Side-chain substitutions in a minibinder against a YlxR domain-containing protein

The target is a YlxR domain-containing protein from Thermodesulfobacteriota, or possibly one domain of it: MPKKGHVPERTCIVCKRKMPKKDLLRFCIKENKIVLDKLQKEGGRGAYFCWGCLPKIKNLKVKRKLFHSLRIKNNEVEINYEEQ

The starting design is a 72-residue minibinder: SFDDPEEIYNHAIDLYVEVEERANAEVKRLMSMLKKLLDMAERGEGDEDDIMAKMEAIYDKFVKAVEEVKNQ

Predicted structure:
């Protein structure tokens, strides 16, 4: 998956800007909840936000994008902003 | 001009969310195909260049299918 000199990059799900993974906020699923993976050490699928776009997570369409990015089939999963 | 499968899928999500409840069977089928191909790429299954080519072709069809729904 890494390209350009082994620096892994990801795309912000809101603004679509591509940047190093370490410069993005990672959300993942843990114990049936969406959690902020601040240290980026959790396994599984991740969804990435740049810092400027994080406040948009309250928007319904952005939440739907997050759910699709994490391959969640319905909108009943709770978003927990607590660090993991 | 996409660099990898994750980028293609990320853009497809934007289009899908705009029509989600109005999506017809063709839009849903193409979206499911993109999802499956991204899952394969993430698992390291198959040839990634082949996966990219398939996803780009499906994405082009997906854009047109979404535009058709939006114009109805």
């Amino acid at each position: 998956m890494p390209k350009k000199g082994h620096v892994p990059e990801r795309t912000c799900i809101v603004c679509k800007r591509k940047m190093p993974k370490k410069d993005l906020l990672r959300f993942c699923i843990k114990e049936n909840k969406i959690v902020l993976d601040k240290l980026q050490k959790e396994g599984g699928r991740g969804a990435y936000f740049c810092w400027g776009c994080l406040p948009k997570i309250k928007n319904l369409k952005v939440k739907r994008k997050l759910f699709h990015s994490l391959r969640i089939k319905n909108n009943e999963v709770e978003i927990n902003y607590e660090e993991q | 001009s996409f660099d990898d499968p994750e980028e293609i899928y990320n853009h497809a999500i934007d289009l899908y969310v705009e029509v989600e409840e109005r999506a017809n069977a063709e839009v849903k089928r193409l979206m499911s195909m993109l999802k499956k191909l991204l899952d394969m790429a993430e698992r390291g299954e198959g040839d990634e260049d082949d996966i990219m080519a398939k996803m780009e072709a499906i994405y082009d069809k997906f854009v047109k299918a979404v535009e058709e729904v939006k114009n109805q």

The site is rich in positive charge. Target K61, R64, K65, H68 and S69 lie on helices, T11, K16 and K18 on strands, and I13, R45 and R71 in loops. The binder's first helix makes most of the contacts, while its N-terminal loop reaches target K18 and its second helix meets target R45 and R71. All structures and binding outcomes here are computed predictions, not measured results.

H11D, in the first helix, scores far below the starting design. The histidine rests against target K16, whereas the aspartate variant cannot be placed reliably on the target. An acid beside a lysine looks attractive, but a ring lying along the lysine's hydrocarbon stem probably matters more here.

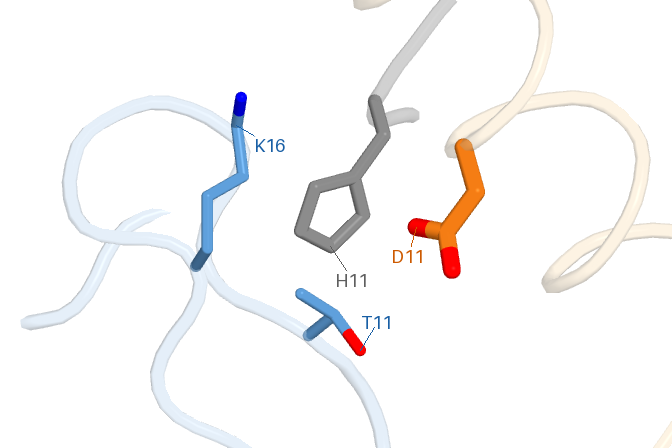
H11D beside target T11 and K16, with the old side chain in gray, the new one in orange and target residues in blue. Dashes in these pictures mark polar contacts in a single prediction; only those that persist from model to model count as bonds in the text.

With E6H, predicted affinity decreases sharply from the start. The glutamate, early in the first helix, hydrogen bonds to target T11, and histidine leaves the binding mode uncertain. Losing a negative charge near such a basic surface may contribute.

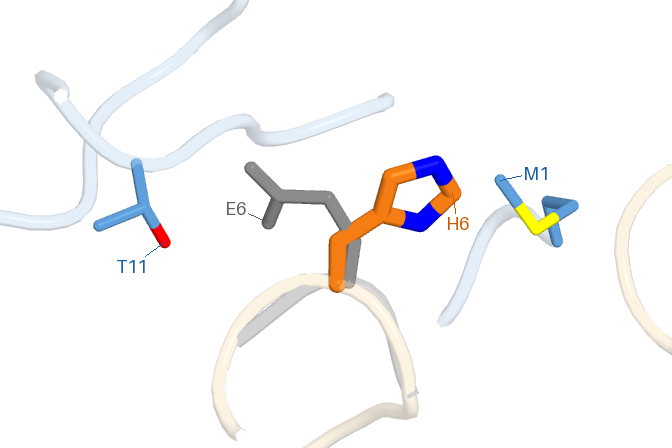
E6H overlaid on the earlier pose, with target M1 and T11.

E6I also scores far below the start. Isoleucine offers neither charge nor a side-chain hydrogen bond to target T11, and no dependable complex emerges. Two unlike replacements faring so poorly suggests that something about glutamate itself is useful.

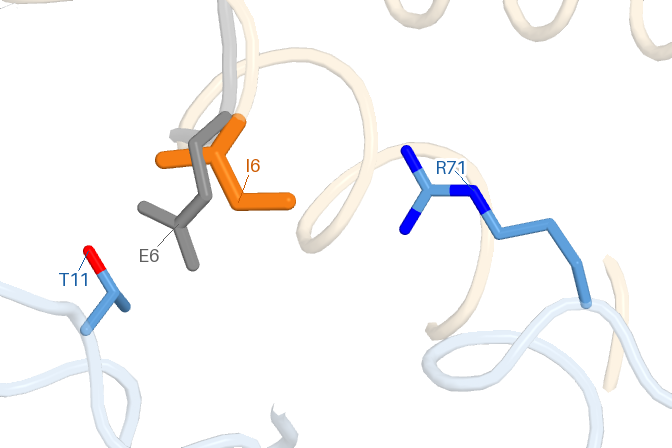
E6I overlaid on the earlier pose, with target T11 and R71.

N10L increases predicted affinity greatly and becomes the running best. In the first helix, the asparagine hydrogen bonds to target K16 and the backbone of T11 while nestling among target T11, I13 and K16. Leucine keeps those neighbors without the hydrogen bonds, and likely gains by burying a nonpolar side chain that sheds water more easily. The bond from binder E6 to target T11 also disappears, so that bond alone may not explain the sensitivity of position 6.

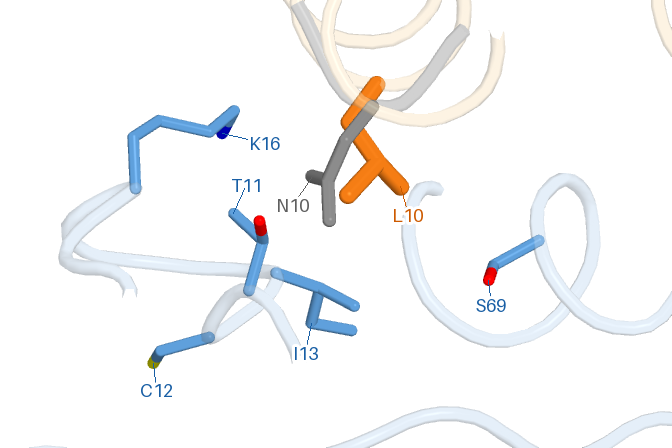
N10L among target T11, C12, I13, K16 and S69.

Adding D4P gives a design that scores far below the running best. The loop aspartate forms a salt bridge with target K18, and with proline the binder finds no convincing placement. Proline both removes the charge and restricts the backbone, and either could be responsible.

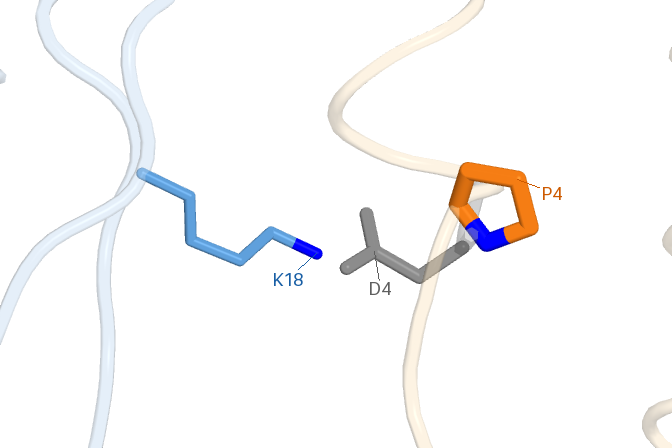
D4P superimposed on the earlier pose, next to target K18.

The pair L10E/V17W decreases predicted affinity steeply. Binder L10 sits against target T11, I13 and K16, and binder V17, farther along the helix, against target K61, R64 and K65. The variant has no trustworthy bound structure. Buried charge at 10 and excess bulk at 17 are both plausible causes, but this design cannot separate them.

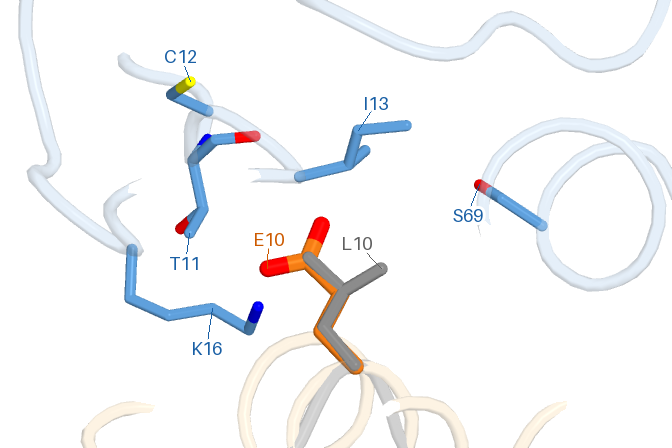
L10E from the paired substitution, overlaid on the earlier pose with target T11, C12, I13, K16 and S69.

Y9F scores far below the running best. This first-helix tyrosine only grazes target H68 and R71, yet removing its hydroxyl leaves the complex uncertain. It does hydrogen bond to the backbone of target H68 in the starting design, but its light contacts in the running best do not explain the loss.

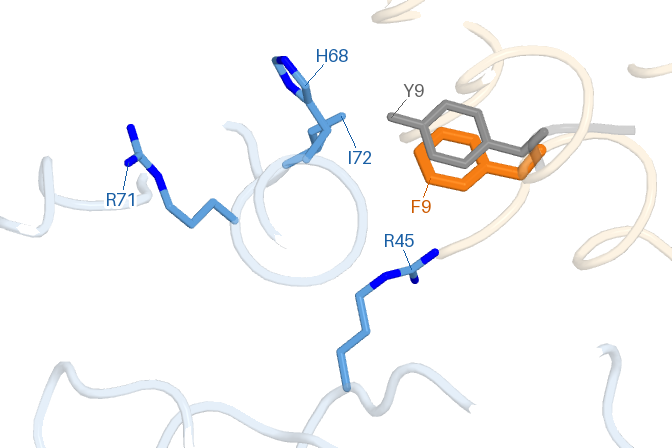
Y9F near target R45, H68, R71 and I72.

D14A brings a large decrease in predicted affinity. From the middle of the first helix, the aspartate forms salt bridges to target K16 and K65, linking the strand and helix sides of the site. Alanine can make neither, which probably explains why no reliable binding mode remains.

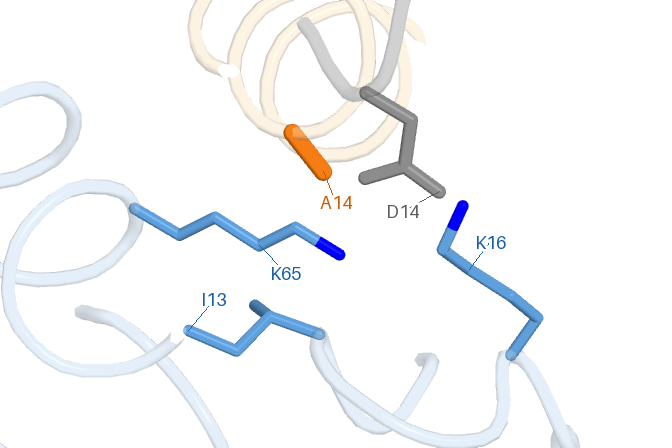
D14A with target I13, K16 and K65.

In the second helix, E42R scores far below the running best. Glutamate pairs with target R45, while the arginine variant has no well-defined position on the target. Repulsion between like charges is the natural inference.

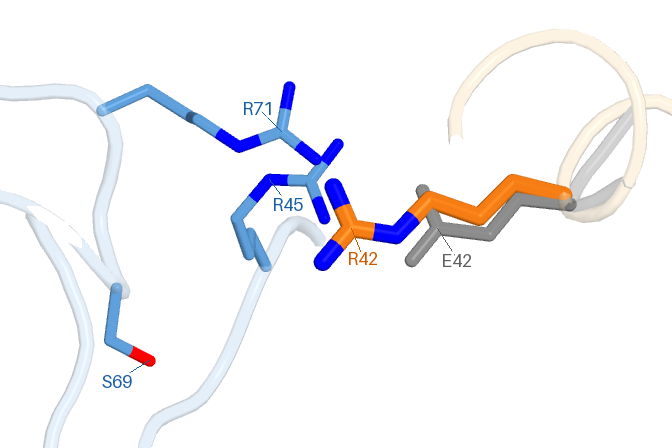
E42R laid onto the earlier pose, with target R45, S69 and R71.

With E7K, predicted affinity also decreases heavily. This first-helix glutamate only brushes target K18, but lysine leaves the binder's placement in doubt. No firm contact accounts for that, so longer-range repulsion from the basic site may be involved.

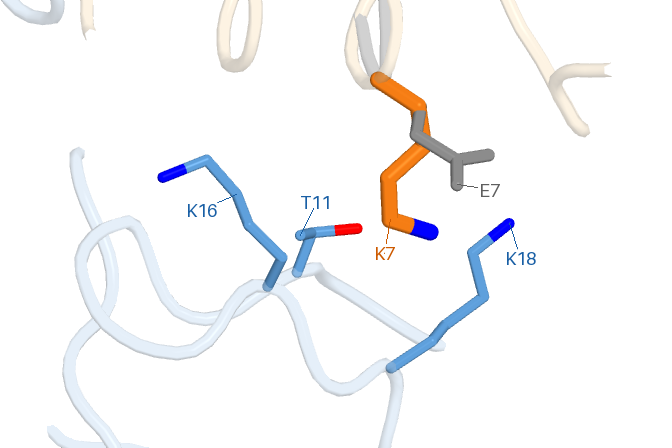
E7K laid onto the earlier pose, with target T11, K16 and K18.

V17Q scores far below the running best. Valine lies against target K61, R64 and K65, and glutamine yields no dependable complex. Although those target residues have charged tips, their stems are nonpolar and probably suit a compact hydrophobic group better than a flexible amide.

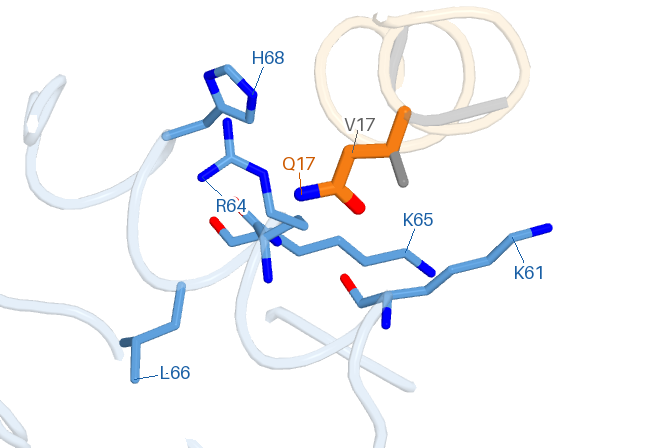
V17Q superimposed on the earlier pose, among target K61, R64, K65, L66 and H68.

H11Y/E18D increases predicted affinity, and both substitutions join N10L in the running best. Tyrosine lies against target K16 as histidine did, consistent with a preference for a ring. In the same helix, binder E18 has no lasting target contact, whereas the shorter D18 forms a salt bridge with target K61. Elsewhere, binder E42 gains a salt bridge to target R71, and binder D14 loses some packing against target K65. Neither substitution can be credited alone.

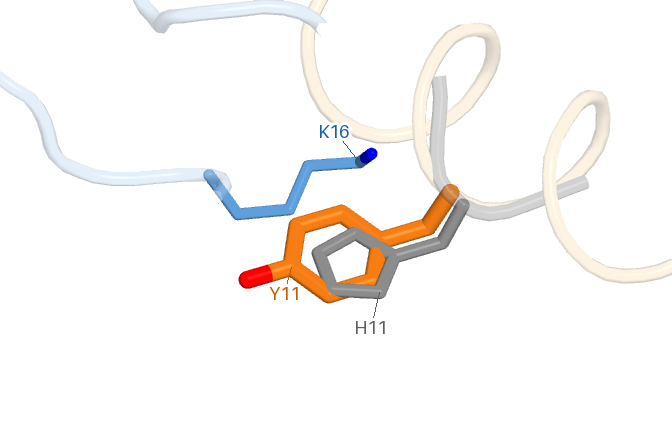
H11Y from the paired substitution, beside target K16.

D3S scores about level with the running best and is not kept. The loop aspartate's salt bridge to target K18 gives way to a glancing contact from serine. That bridge seems dispensable, perhaps because binder D4 can engage the same lysine.

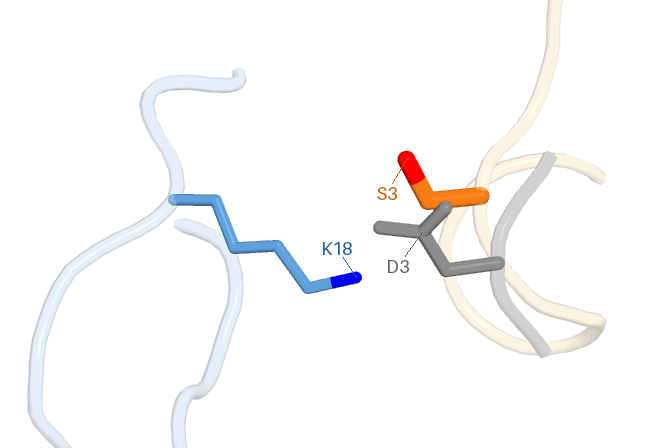
D3S next to target K18.

With D3H, predicted affinity is again essentially unchanged, so D3 stays. Histidine makes no persistent target contact in place of the salt bridge, while binder D14 regains packing against target K65. Position 3 appears to tolerate quite different side chains.

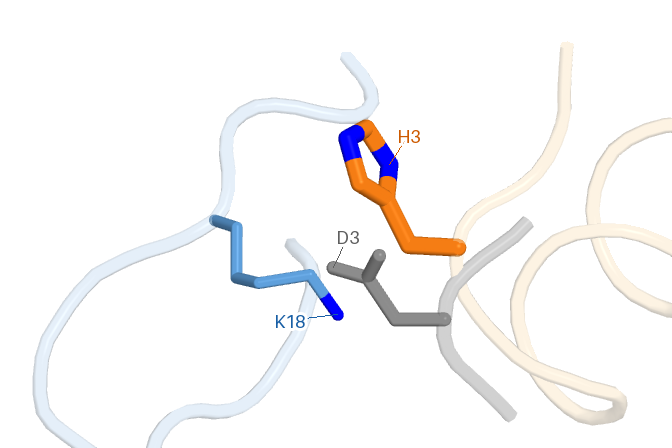
D3H next to target K18.

M31F scores above the running best and is carried forward. The second-helix methionine has no stable contact with the target, but phenylalanine reaches target H68. Its rigid ring probably extends the packing around a histidine that the first helix already touches.

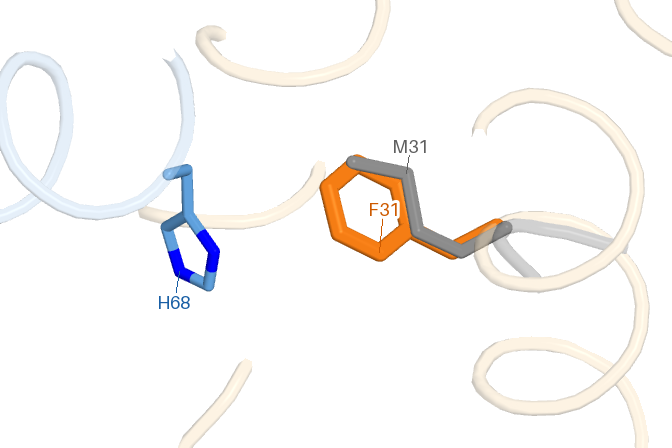
M31F beside target H68.

L38A leaves predicted affinity about the same and is not adopted. Leucine and alanine both make only marginal contact with target R71 from the second helix, so the larger side chain apparently adds little to the interface.

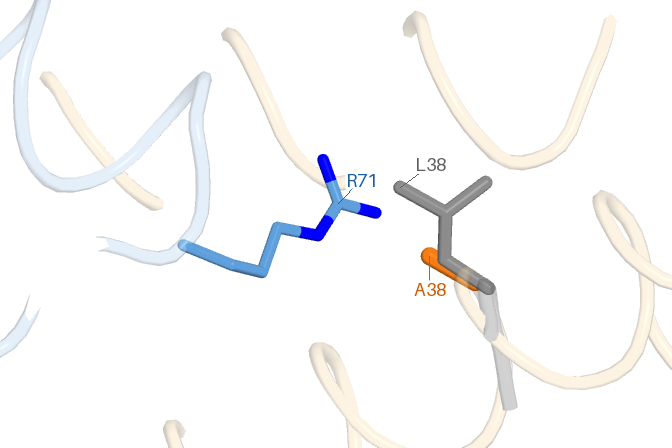
L38A near target R71.

D14Q scores far below the running best. Glutamine can hydrogen bond but cannot replace the aspartate's salt bridges to target K16 and K65, and the binder's placement becomes unreliable. Together with D14A, this points to a need for negative charge, though side-chain length may also matter.

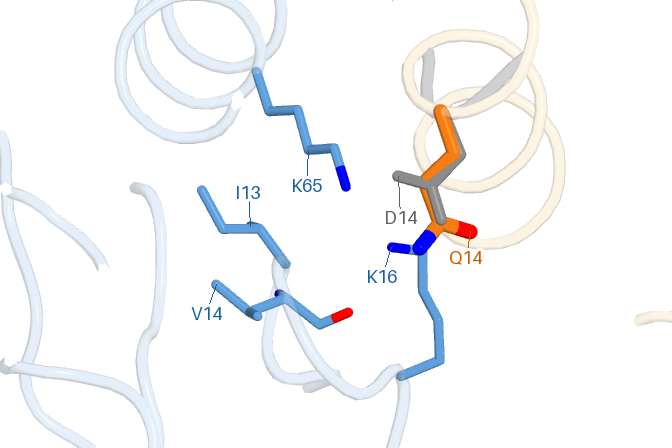
D14Q overlaid on the earlier pose, with target I13, V14, K16 and K65.

L10D decreases predicted affinity greatly. Leucine's packing against target T11, I13 and K16 is lost, leaving only a hydrogen bond from the binder backbone to target K16. This spot seems to favor nonpolar surface over charge, even with a lysine next door.

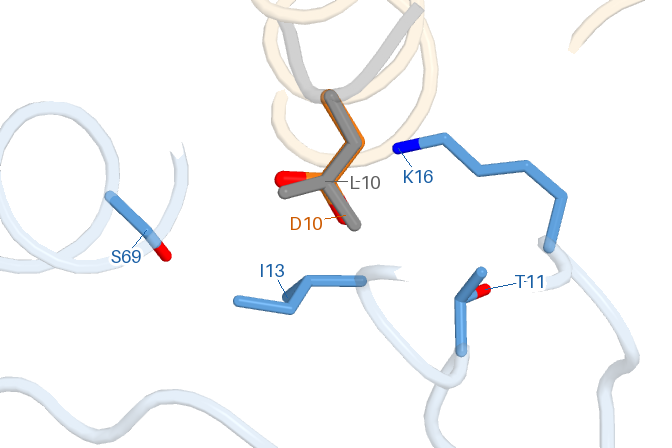
L10D among target T11, I13, K16 and S69.

The best design overall carries N10L/H11Y/E18D/M31F, scores far above the start and has a confidently predicted interface: SFDDPEEIYLYAIDLYVDVEERANAEVKRLFSMLKKLLDMAERGEGDEDDIMAKMEAIYDKFVKAVEEVKNQ

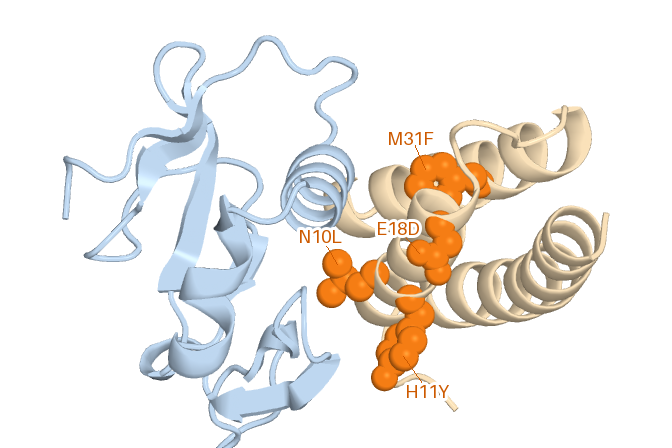
The whole final complex, with the target in pale blue, the binder in pale orange and side chains that differ from the start as orange spheres.

For this target, the predictions favor an acidic binder with well-placed nonpolar side chains. The first helix carries the packing, with leucine at 10 against target T11, I13 and K16, an aromatic ring at 11 along target K16, and valine at 17 against target K61, R64 and K65. Binder I13 and Y16, neither varied here, meet target H68, as does the favored phenylalanine at 31 in the second helix. Position 9 is best left as tyrosine, which in the final model hydrogen bonds to the backbone of target H68 and leans on target R71.

Around that core, the models favor binder acids facing target bases: D4 with K18, D14 with K16 and K65, and E42 with R45 and R71. Glutamates at binder positions 6 and 7 are also worth keeping. Binder D18, E20 and D39 add salt bridges whose separate value is untested, while positions 3 and 38 tolerate the changes tried. The predictions disfavor reversing the charge at 7 or 42, neutralizing 6 or 14, and placing proline at 4 or glutamine at 17. They also disfavor aspartate at 10 or 11, where packing appears to count for more than another negative charge.